# Notebook: a 90-residue minibinder against the DsbD N-terminal domain

Target, the thiol:disulfide interchange protein DsbD N-terminal domain-containing protein from Bacteroidetes bacterium GWF2_40_14: MLQLRYTHFLYCLLFLFIGSINLCRAQEQSKLPVKFTAKIPEVVHIGEKFNVNIFLDIQDSWYIYAPTGTNAEQGMLEASITFELPEGIVMEEKIQWPEPMVKDLYQVYMGKIKIRPLFKVQPETKSGLYKIKAKLRYQSCNSVFCLPPLEENLLIEVKIK

Starting binder: MKLVKIDQREIDDRIRGTFDFDDGSSAGKYYLKLGDNLFLLTDLRPDPERDTVKMYRALVDKDGNELAAEEEPSDEYDTDRFVRMMMPPR

Here is the predicted structure of the unmutated complex.
């Protein structure tokens, strides 16, 4: 919704100015520190277990805190993902986070990481289109400063047959 | 929530936070540029009675006009923890 409201502003401003280069550079400056996306099987069957592939693409020079080691004891806001699940879908196990790297006093993630939460469609579930809401909460830092915590939401559609 | 004027030089910098705990007023504003005329404002307000920092979120334009805002704080942190989060030892 918000993306559609502001793309038309860019075209109006571009018309007044000759440079399309400024438009491209402005759009590139609009990125969040973490790109939060998911891939899921096209179809999932009743009673089946399935993984959602979640990708966190952390911008160059930034890092986030892993939910491991002593980060929380040191007061850092560890990355976390929580889910709002529709009736009929349950989470089968705790999220397995990849091995972090060590930076200064902290365990962190940089670059691209993948998380594969495991869910199950319960036997009583009716076929149809379901939605899982994933909520990513994190704090990002670079070598100079830290940003306040951010929360990103992702809506994942699951087709159950 | 009442927004203040945005310094144009500071909009390109993702760090625009300050803290003022003496009078309990909002001390820190962080603007994250999402687009040419769209910013995510994180407004950090100390609560001296609770010894916490409350975090409010809003979407604003380049002139500081509020496009959407949360009515309740999105998070609340103990002051000591929040300072450590924003300025961790290295």
């Amino acid at each position: 919704m918000l993306q559609l409201r502001y793309t038309h502003f860019l075209y109006c401003l571009l018309f007044l100015f000759i440079g399309s280069i400024n438009l491209c550079r402005a759009q590139e400056q609009s990125k969040l520190p973490v790109k939060f996306t998911a891939k899921i099987p096209e179809v999932v069957h009743i009673g089946e277990k399935f993984n959602v592939n979640i990708f966190l693409d952390i911008q160059d020079s930034w890092y986030i805190y892993a939910p491991t080691g002593t980060n929380a004891e040191q007061g850092m806001l560890e990355a976390s993902i929580t889910f709002e699940l529709p009736e009929g879908i349950v989470m089968e196990e705790k999220i397995q986070w990849p091995e972090p790297m060590v930076k200064d006093l902290y365990q962190v993630y940089m670059g691209k990481i993948k998380i594969r939460p495991l869910f199950k469609v319960q036997p009583e579930t009716k076929s149809g289109l379901y939605k899982i809401k994933a909520k990513l909460r994190y704090q990002s830092c670079n070598s100079v400063f830290c940003l306040p915590p951010l929360e990103e939401n992702l809506l994942i559609e699951v087709k159950i047959k | 929530m009442k927004l203040v004027k945005i310094d144009q030089r500071e909009i390109d910098d993702r760090i625009r936070g300050t803290f003022d705990f003496d009078d309990g007023s909002s001390a820190g504003k962080y603007y994250l540029k999402l687009g040419d005329n769209l910013f995510l404002l994180t407004d950090l307000r100390p609560d001296p009675e609770r010894d916490t920092v409350k975090m409010y979120r809003a979407l604003v334009d380049k002139d500081g006009n509020e496009l959407a805002a949360e009515e309740e704080p999105s998070d609340e942190y103990d002051t000591d923890r929040f300072v450590r989060m924003m300025m961790p030892p290295r």

All structures and binding outcomes described here were computed; none was measured.

## 1. Round 1: L38V/P88Y

The starting binder served as the first reference. L38, in the binder's second strand, had no steady contact with the target. P88, in the loop near the C-terminus, sat against the target's M76, Y106 and C146.

The double mutant is expected to be a much weaker binder, so the reference stayed. Y88 gained a side-chain hydrogen bond to the backbone of the target's V144 and also met F145 and C146. The binder shifted, however, and the contacts of M85 with Q139 and of P89 with Y106 were lost. Tyrosine is much bulkier than proline, which may have forced the shift.

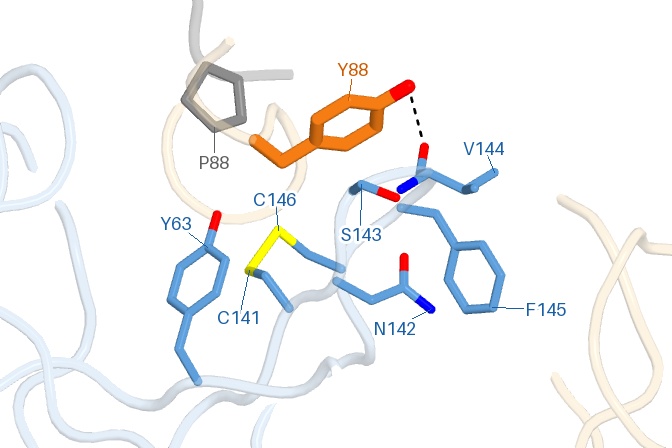
Close-up of P88Y, with the old side chain in gray, the new one in orange and target residues Y63, C141, N142, S143, V144, F145 and C146 in blue. Dashes in these pictures mark polar contacts in a single prediction; the text follows the consensus of the predictions, so the two can differ.

## 2. Round 2: L44K/Y77F

L44, in strand 2, rested on the target's P148. Y77, in strand 5, did two jobs: its side chain hydrogen-bonded to the target's R137, and it packed against P149.

This pair, too, is expected to be a much weaker binder, and neither mutation was kept. The prediction settled on no reliable arrangement, so the new contacts can't be read. One likely contributor is L44K, which puts a positive charge where a greasy side chain had covered a proline. The effect of Y77F can't be separated from it.

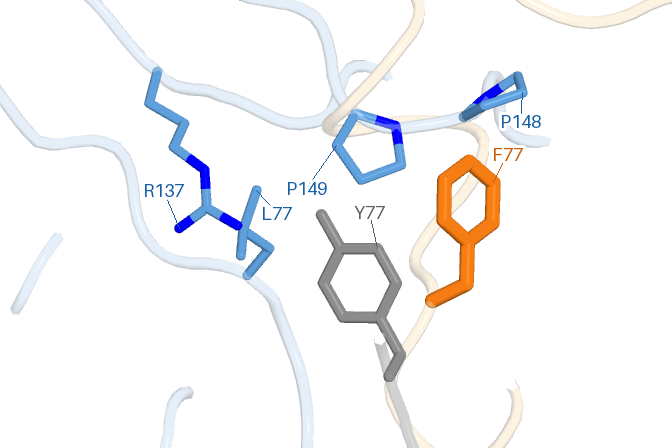
Close-up of Y77F, the variant laid onto the reference's pose, with target residues L77, R137, P148 and P149.

## 3. Round 3: R14E/R84Q

R14, in a loop, hydrogen-bonded through its side chain to the backbone of the target's K31. R84, in the C-terminal helix, did the same to the backbone of Q74 and also lay against M76.

The double mutant is expected to be a weaker binder, and the reference was unchanged. Q84 kept both of the old contacts, while E14 had no steady partner and the binder shifted. The lost hydrogen bond at position 14 is the more visible change, so it may account for part of the drop.

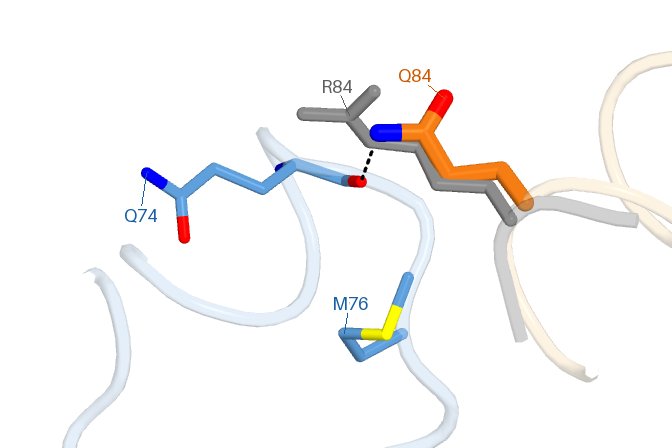
Close-up of R84Q, the old binder laid onto the new pose, with target residues Q74 and M76.

## 4. Round 4: Y30Q/N37V

Y30, in the first strand, covered the target's P148. N37, in a loop, had no steady contact with the target.

The outcome was a large drop: this variant is expected to be a much weaker binder and was set aside. No dependable pose emerged, so what Q30 and V37 touch is unknown. Glutamine is polar and has no aromatic ring, which probably makes it a poorer cover for a proline than tyrosine.

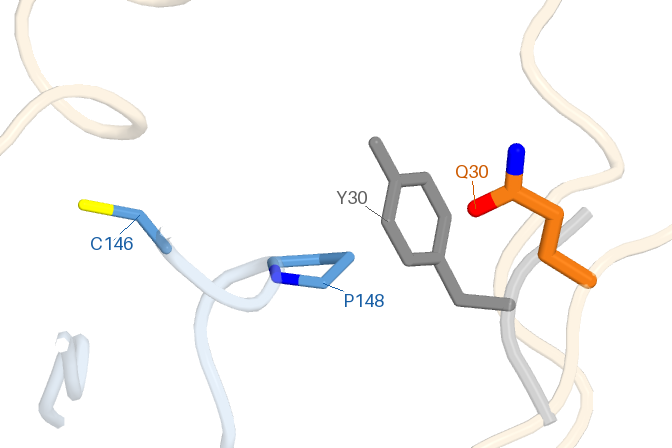
Close-up of Y30Q, the variant laid onto the reference's pose, with target residues C146 and P148.

## 5. Round 5: D13A/M86Y

D13, in a loop, made no steady contact in this reference. M86, in the C-terminal helix, nestled against the target's L147 and P148.

With both mutations the design is expected to be a much weaker binder, and the reference stood. Again the predicted arrangement was too uncertain to show new contacts. Tyrosine is larger and more rigid than methionine, so it may not fit the space M86 had filled, though D13A could also have contributed.

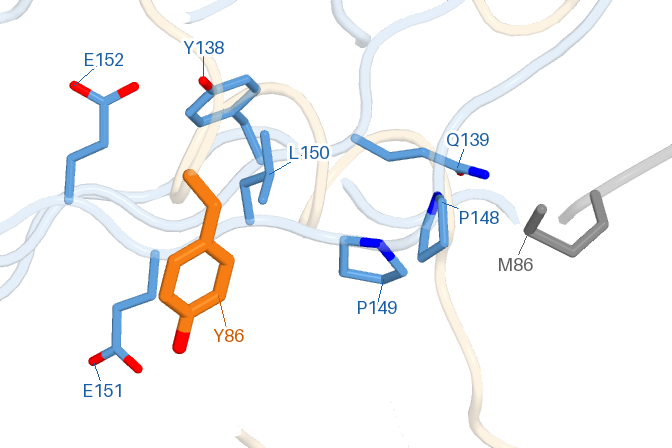
Close-up of M86Y, the variant laid onto the reference's pose, with target residues Y138, Q139, P148, P149, L150, E151 and E152.

## 6. Round 6: Q8F/R57N

Q8, in a loop near the N-terminus, had no steady contact with the target. R57, in strand 3, hydrogen-bonded through its side chain to the backbone of the target's P149 and packed against L150.

This double mutant is expected to be a much stronger binder, and it became the new reference, carrying both mutations forward. F8 now covered the target's F145, while N57 touched nothing steadily. The binder shifted. D13 formed a salt bridge with K31, L32 packed against K31, and K33 paired with K31 backbone to backbone. P88 gave up M76 and Y106, and P89 lost its backbone hydrogen bond to Y106. A greasy aromatic ring meeting another is a plausible source of the gain, but the two mutations were not tested apart.

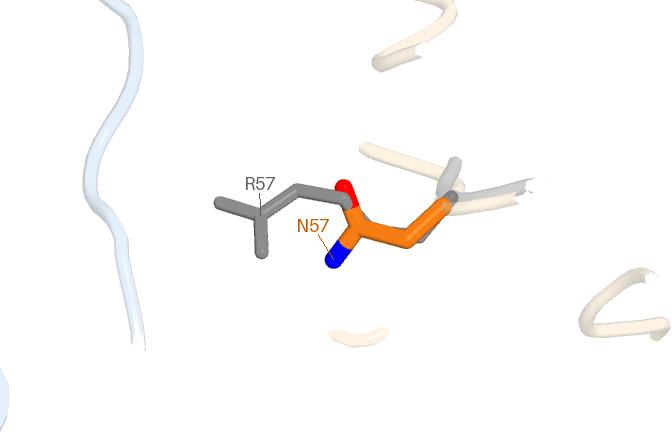
Close-up of R57N, the old binder laid onto the new pose, with no target residue close enough to be drawn.

## 7. Round 7: R9M/Y77S

R9, in the N-terminal loop, only grazed the target's F145. Y77 still held its side-chain hydrogen bond to R137.

The pair is expected to be a much weaker binder than the new reference, which was retained. The pose could not be trusted, so the replacement contacts are unknown. Serine keeps a hydroxyl but loses the whole aromatic ring, and that missing bulk may matter at position 77.

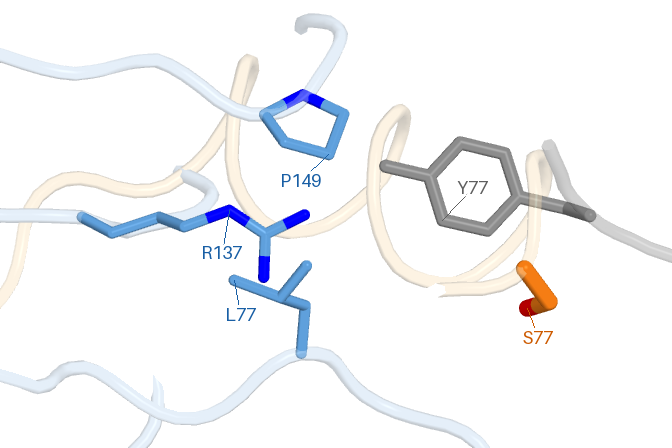
Close-up of Y77S, the variant laid onto the reference's pose, with target residues L77, R137 and P149.

## 8. Round 8: Y77T/M86R

This round changed two interface residues at once: Y77, hydrogen-bonded to the target's R137, and M86, packed against L147 and P148.

The result is expected to be a much weaker binder, and neither mutation was adopted. With no reliable pose, the contacts of T77 and R86 can't be described. Arginine brings a charge to a greasy spot and threonine removes a large ring; either change, or both, could lie behind the loss.

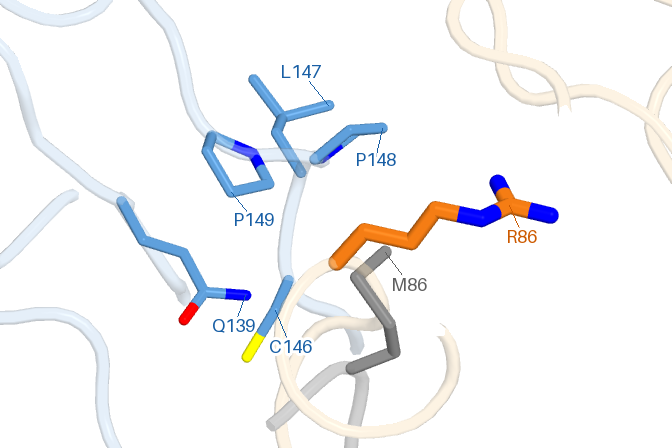
Close-up of M86R, the variant laid onto the reference's pose, with target residues Q139, C146, L147, P148 and P149.

## 9. Round 9: D13N/A69G

In this reference D13 formed a salt bridge with the target's K31. A69, in strand 4, made only a marginal contact with the target's L4.

The variant is expected to bind about as well as the reference, which was kept. N13 had just a faint contact with K31, and G69 had none that was steady. Asparagine carries no charge, so the salt bridge was gone, yet the prediction hardly moved. That suggests the bridge adds little, unless A69G offset its loss.

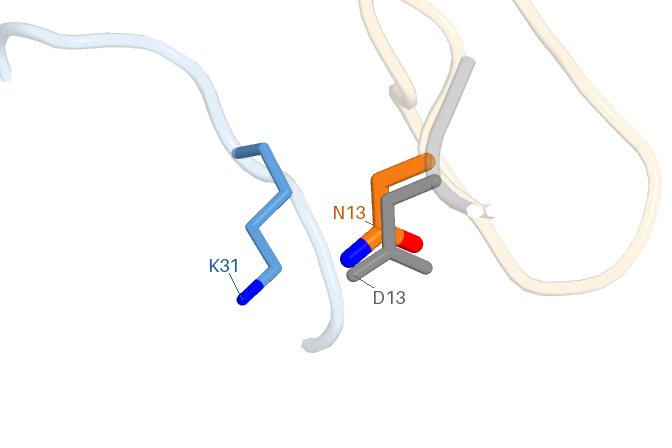
Close-up of D13N, with target residue K31.

## 10. Round 10: A69V/R81Q

A69 again offered only its slight touch on the target's L4. R81, in the C-terminal helix, hydrogen-bonded through its side chain to the backbone of G75 and packed against that residue.

Predicted binding was essentially level with the reference, and neither mutation was carried forward. V69 had no steady partner, and Q81 kept only a trace of contact with G75. Glutamine is shorter than arginine and uncharged, which may explain the lost contact; the level outcome suggests that contact contributes little.

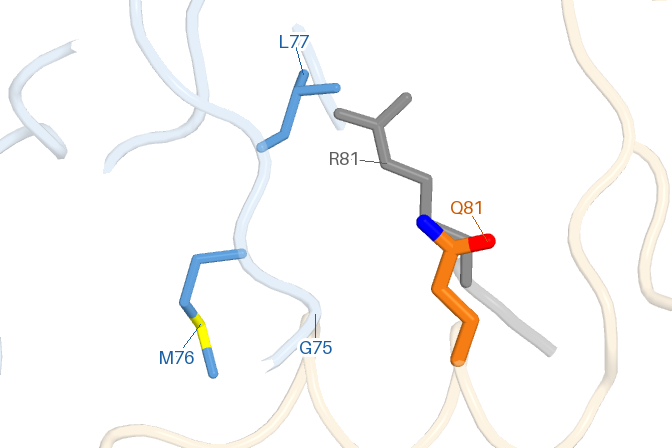
Close-up of R81Q, with target residues G75, M76 and L77.

## 11. Round 11: F8N/L67R

F8, carried in the reference since round 6, covered the target's F145. L67, in strand 4, had no steady contact with the target.

Together these mutations are expected to make a much weaker binder, and the reference held. N8 lost F145, R67 found no steady partner, and the binder shifted. P88 returned to M76 and Y106, and Y30 met L147, but I15 lost F145, while L32 and K33 lost their packing on K31. Asparagine is small and polar, a poor substitute for a ring against phenylalanine, though L67R may share the blame.

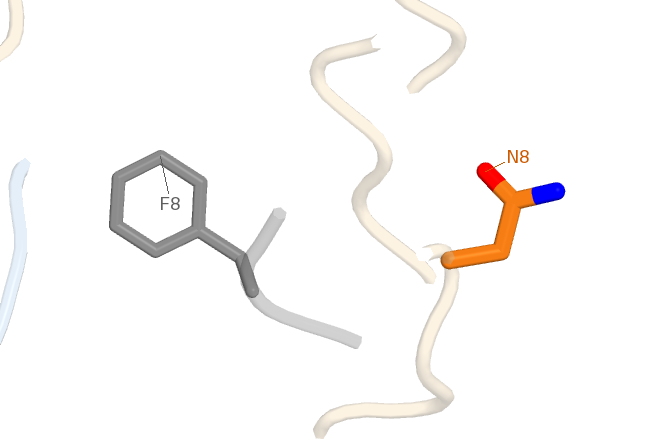
Close-up of F8N, the old binder laid onto the new pose, with no target residue close enough to be drawn.

## 12. Round 12: I11E/M87Q

I11, in the N-terminal loop, had no steady contact with the target. M87, in the loop after the C-terminal helix, only skimmed the target's C146.

The double mutant is expected to be a stronger binder and became the reference, adding E11 and Q87 to F8 and N57. Neither new side chain improved its own contacts: E11 still had none, and Q87 touched C146 as lightly as before. The one recorded gain was P88 packing against S143. These contacts don't really explain the improvement, and the two mutations were not separated.

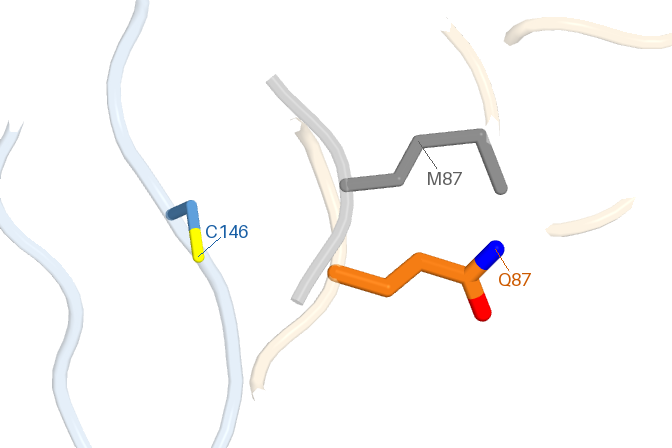
Close-up of M87Q, with target residue C146.

## 13. Round 13: Y30M/T42Y

Y30 and T42, on neighboring strands 1 and 2, both packed against the target's P148.

This swap is expected to be a weaker binder, so the reference was unchanged. M30 and Y42 both still met P148, and L44 joined them there. L32 gained P33 and L147 but lost L150, M55 lost P149, and R84 lost its hydrogen bond to the backbone of Q74. Tyrosine is much larger than threonine, so crowding at position 42 may have disturbed the surrounding contacts.

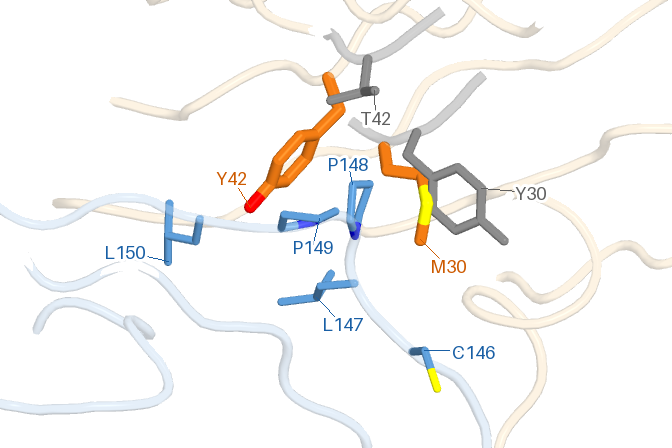
Close-up of Y30M and T42Y, with target residues C146, L147, P148, P149 and L150.

## 14. Round 14: F8V/P89V

F8 packed against the target's F145, and P89, in the C-terminal loop, against Y106.

The variant is expected to be neither a clearly stronger nor a clearly weaker binder, and the reference stayed. V8 kept F145. V89 kept Y106, added packing on Y63, Y65 and K103, and formed a hydrogen bond from its own backbone to Y63. Elsewhere, M85 met Q139 and L59 met the target's L14. Valine is greasy like phenylalanine, which may be why it served at position 8; the extra contacts brought no visible benefit.

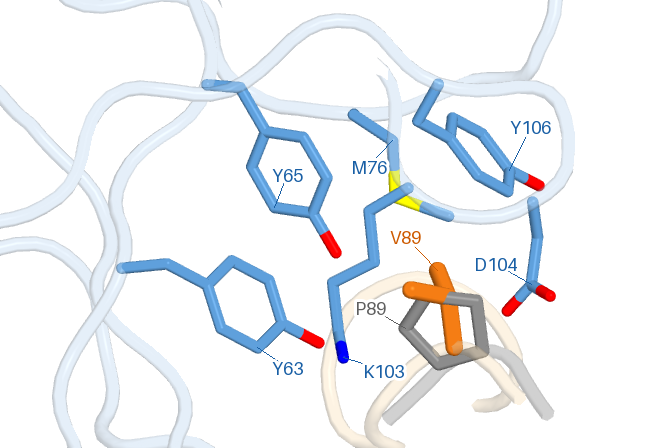
Close-up of P89V, with target residues Y63, Y65, M76, K103, D104 and Y106.

## 15. Round 15: D13I/K33D

Both residues faced the target's K31: D13 through a salt bridge, and K33, in strand 1, through packing and a backbone-to-backbone hydrogen bond.

The pair is expected to be a much weaker binder and was not kept. I13 had no steady contact. D33 still packed against K31 but without the backbone pairing, L32 also lost K31, and the binder shifted. Charge alone doesn't explain this, since an acid at position 33 should suit a lysine. The contacts show what came apart, not why.

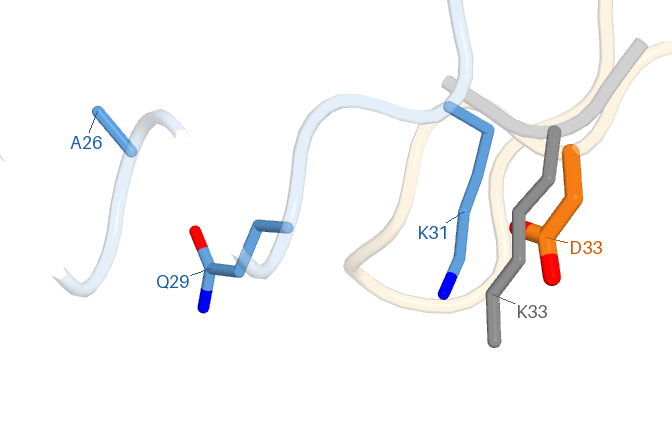
Close-up of K33D, with target residues A26, Q29 and K31.

## 16. Round 16: F8G/P88S

F8 packed against the target's F145, while P88 touched S143, V144, F145 and C146.

This variant is expected to be a weaker binder, and the reference was retained. G8 made no steady contact. S88 gained a side-chain hydrogen bond to the backbone of N142 but packed only against F145. L32 met P33 and M85 met Q139, without making up the difference. Glycine has no side chain to cover F145, a likely part of the loss.

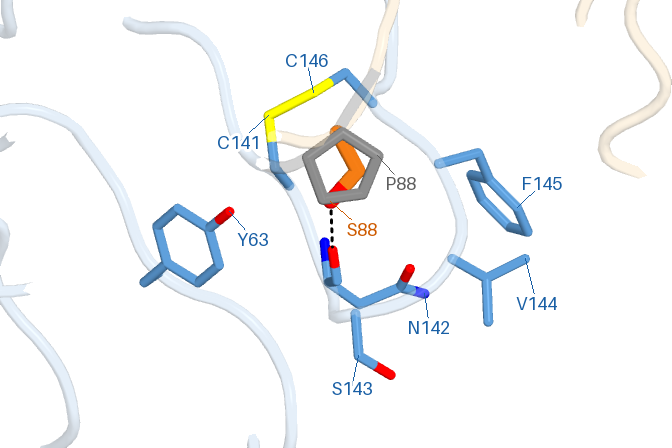
Close-up of P88S, with target residues Y63, C141, N142, S143, V144, F145 and C146.

## 17. Round 17: L59F/Y77W

L59, in strand 3, had no steady contact with the target. Y77 hydrogen-bonded to R137 and packed against P149.

Predicted binding came out about even, so the reference was left as it was. F59 still touched nothing steadily. W77 kept P149 but lost the hydrogen bond to R137. D36 gained a hydrogen bond from its backbone to Q29, and P88 lost S143. Tryptophan is also a large aromatic, which may be why it could stand in for tyrosine.

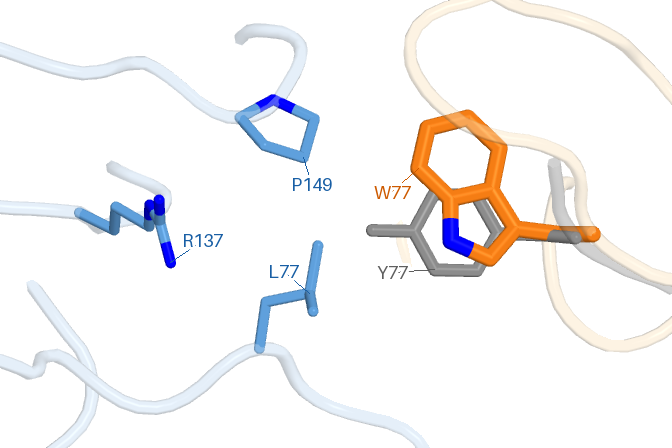
Close-up of Y77W, with target residues L77, R137 and P149.

## The final design

The best design overall was the reference set in round 12, carrying Q8F, I11E, R57N and M87Q. It is expected to be a much stronger binder than the starting design, and its interface was predicted with confidence.

Final binder: MKLVKIDFREEDDRIRGTFDFDDGSSAGKYYLKLGDNLFLLTDLRPDPERDTVKMYNALVDKDGNELAAEEEPSDEYDTDRFVRMMQPPR

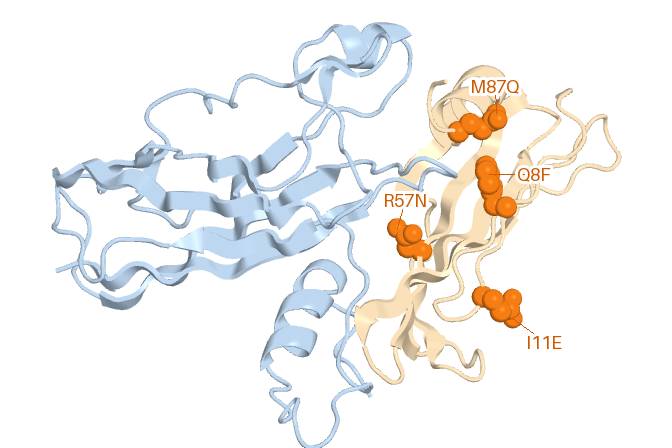
The whole final complex, with the target in pale blue, the binder in pale orange and the side chains that differ from the start as orange spheres.

## What this target wants from a binder

The predictions favor greasy cover over the target's stretch from F145 to L150. Position 8 should carry a greasy side chain against F145: phenylalanine arrived with the largest gain and valine held level, while asparagine and glycine appeared in weaker variants. Position 86 favors methionine against L147 and P148, since the rounds with tyrosine or arginine there both fell sharply, each alongside another mutation.

Position 77 favors a large aromatic. Tryptophan matched tyrosine without the hydrogen bond to R137, whereas serine and threonine came with large losses. Phenylalanine also failed, but beside L44K, so it remains unresolved. At position 30, tyrosine did better than glutamine or methionine, again in mixed rounds. Proline at 88 is the safer choice: tyrosine and serine each gained a hydrogen bond, yet both came in weaker designs.

Around K31, the backbone pairing of K33 looks worth protecting, although it was disturbed only alongside D13I. The D13 salt bridge seems less important, as asparagine cost little. R81Q, P89V and changes at A69 were also tolerated in their pairings.

What to avoid, on these predictions, is a charge at 44 or 86, a small or polar residue at 8, and the loss of the large ring at 77. New contacts alone are not a reliable guide, because several variants gained some and still came out no better.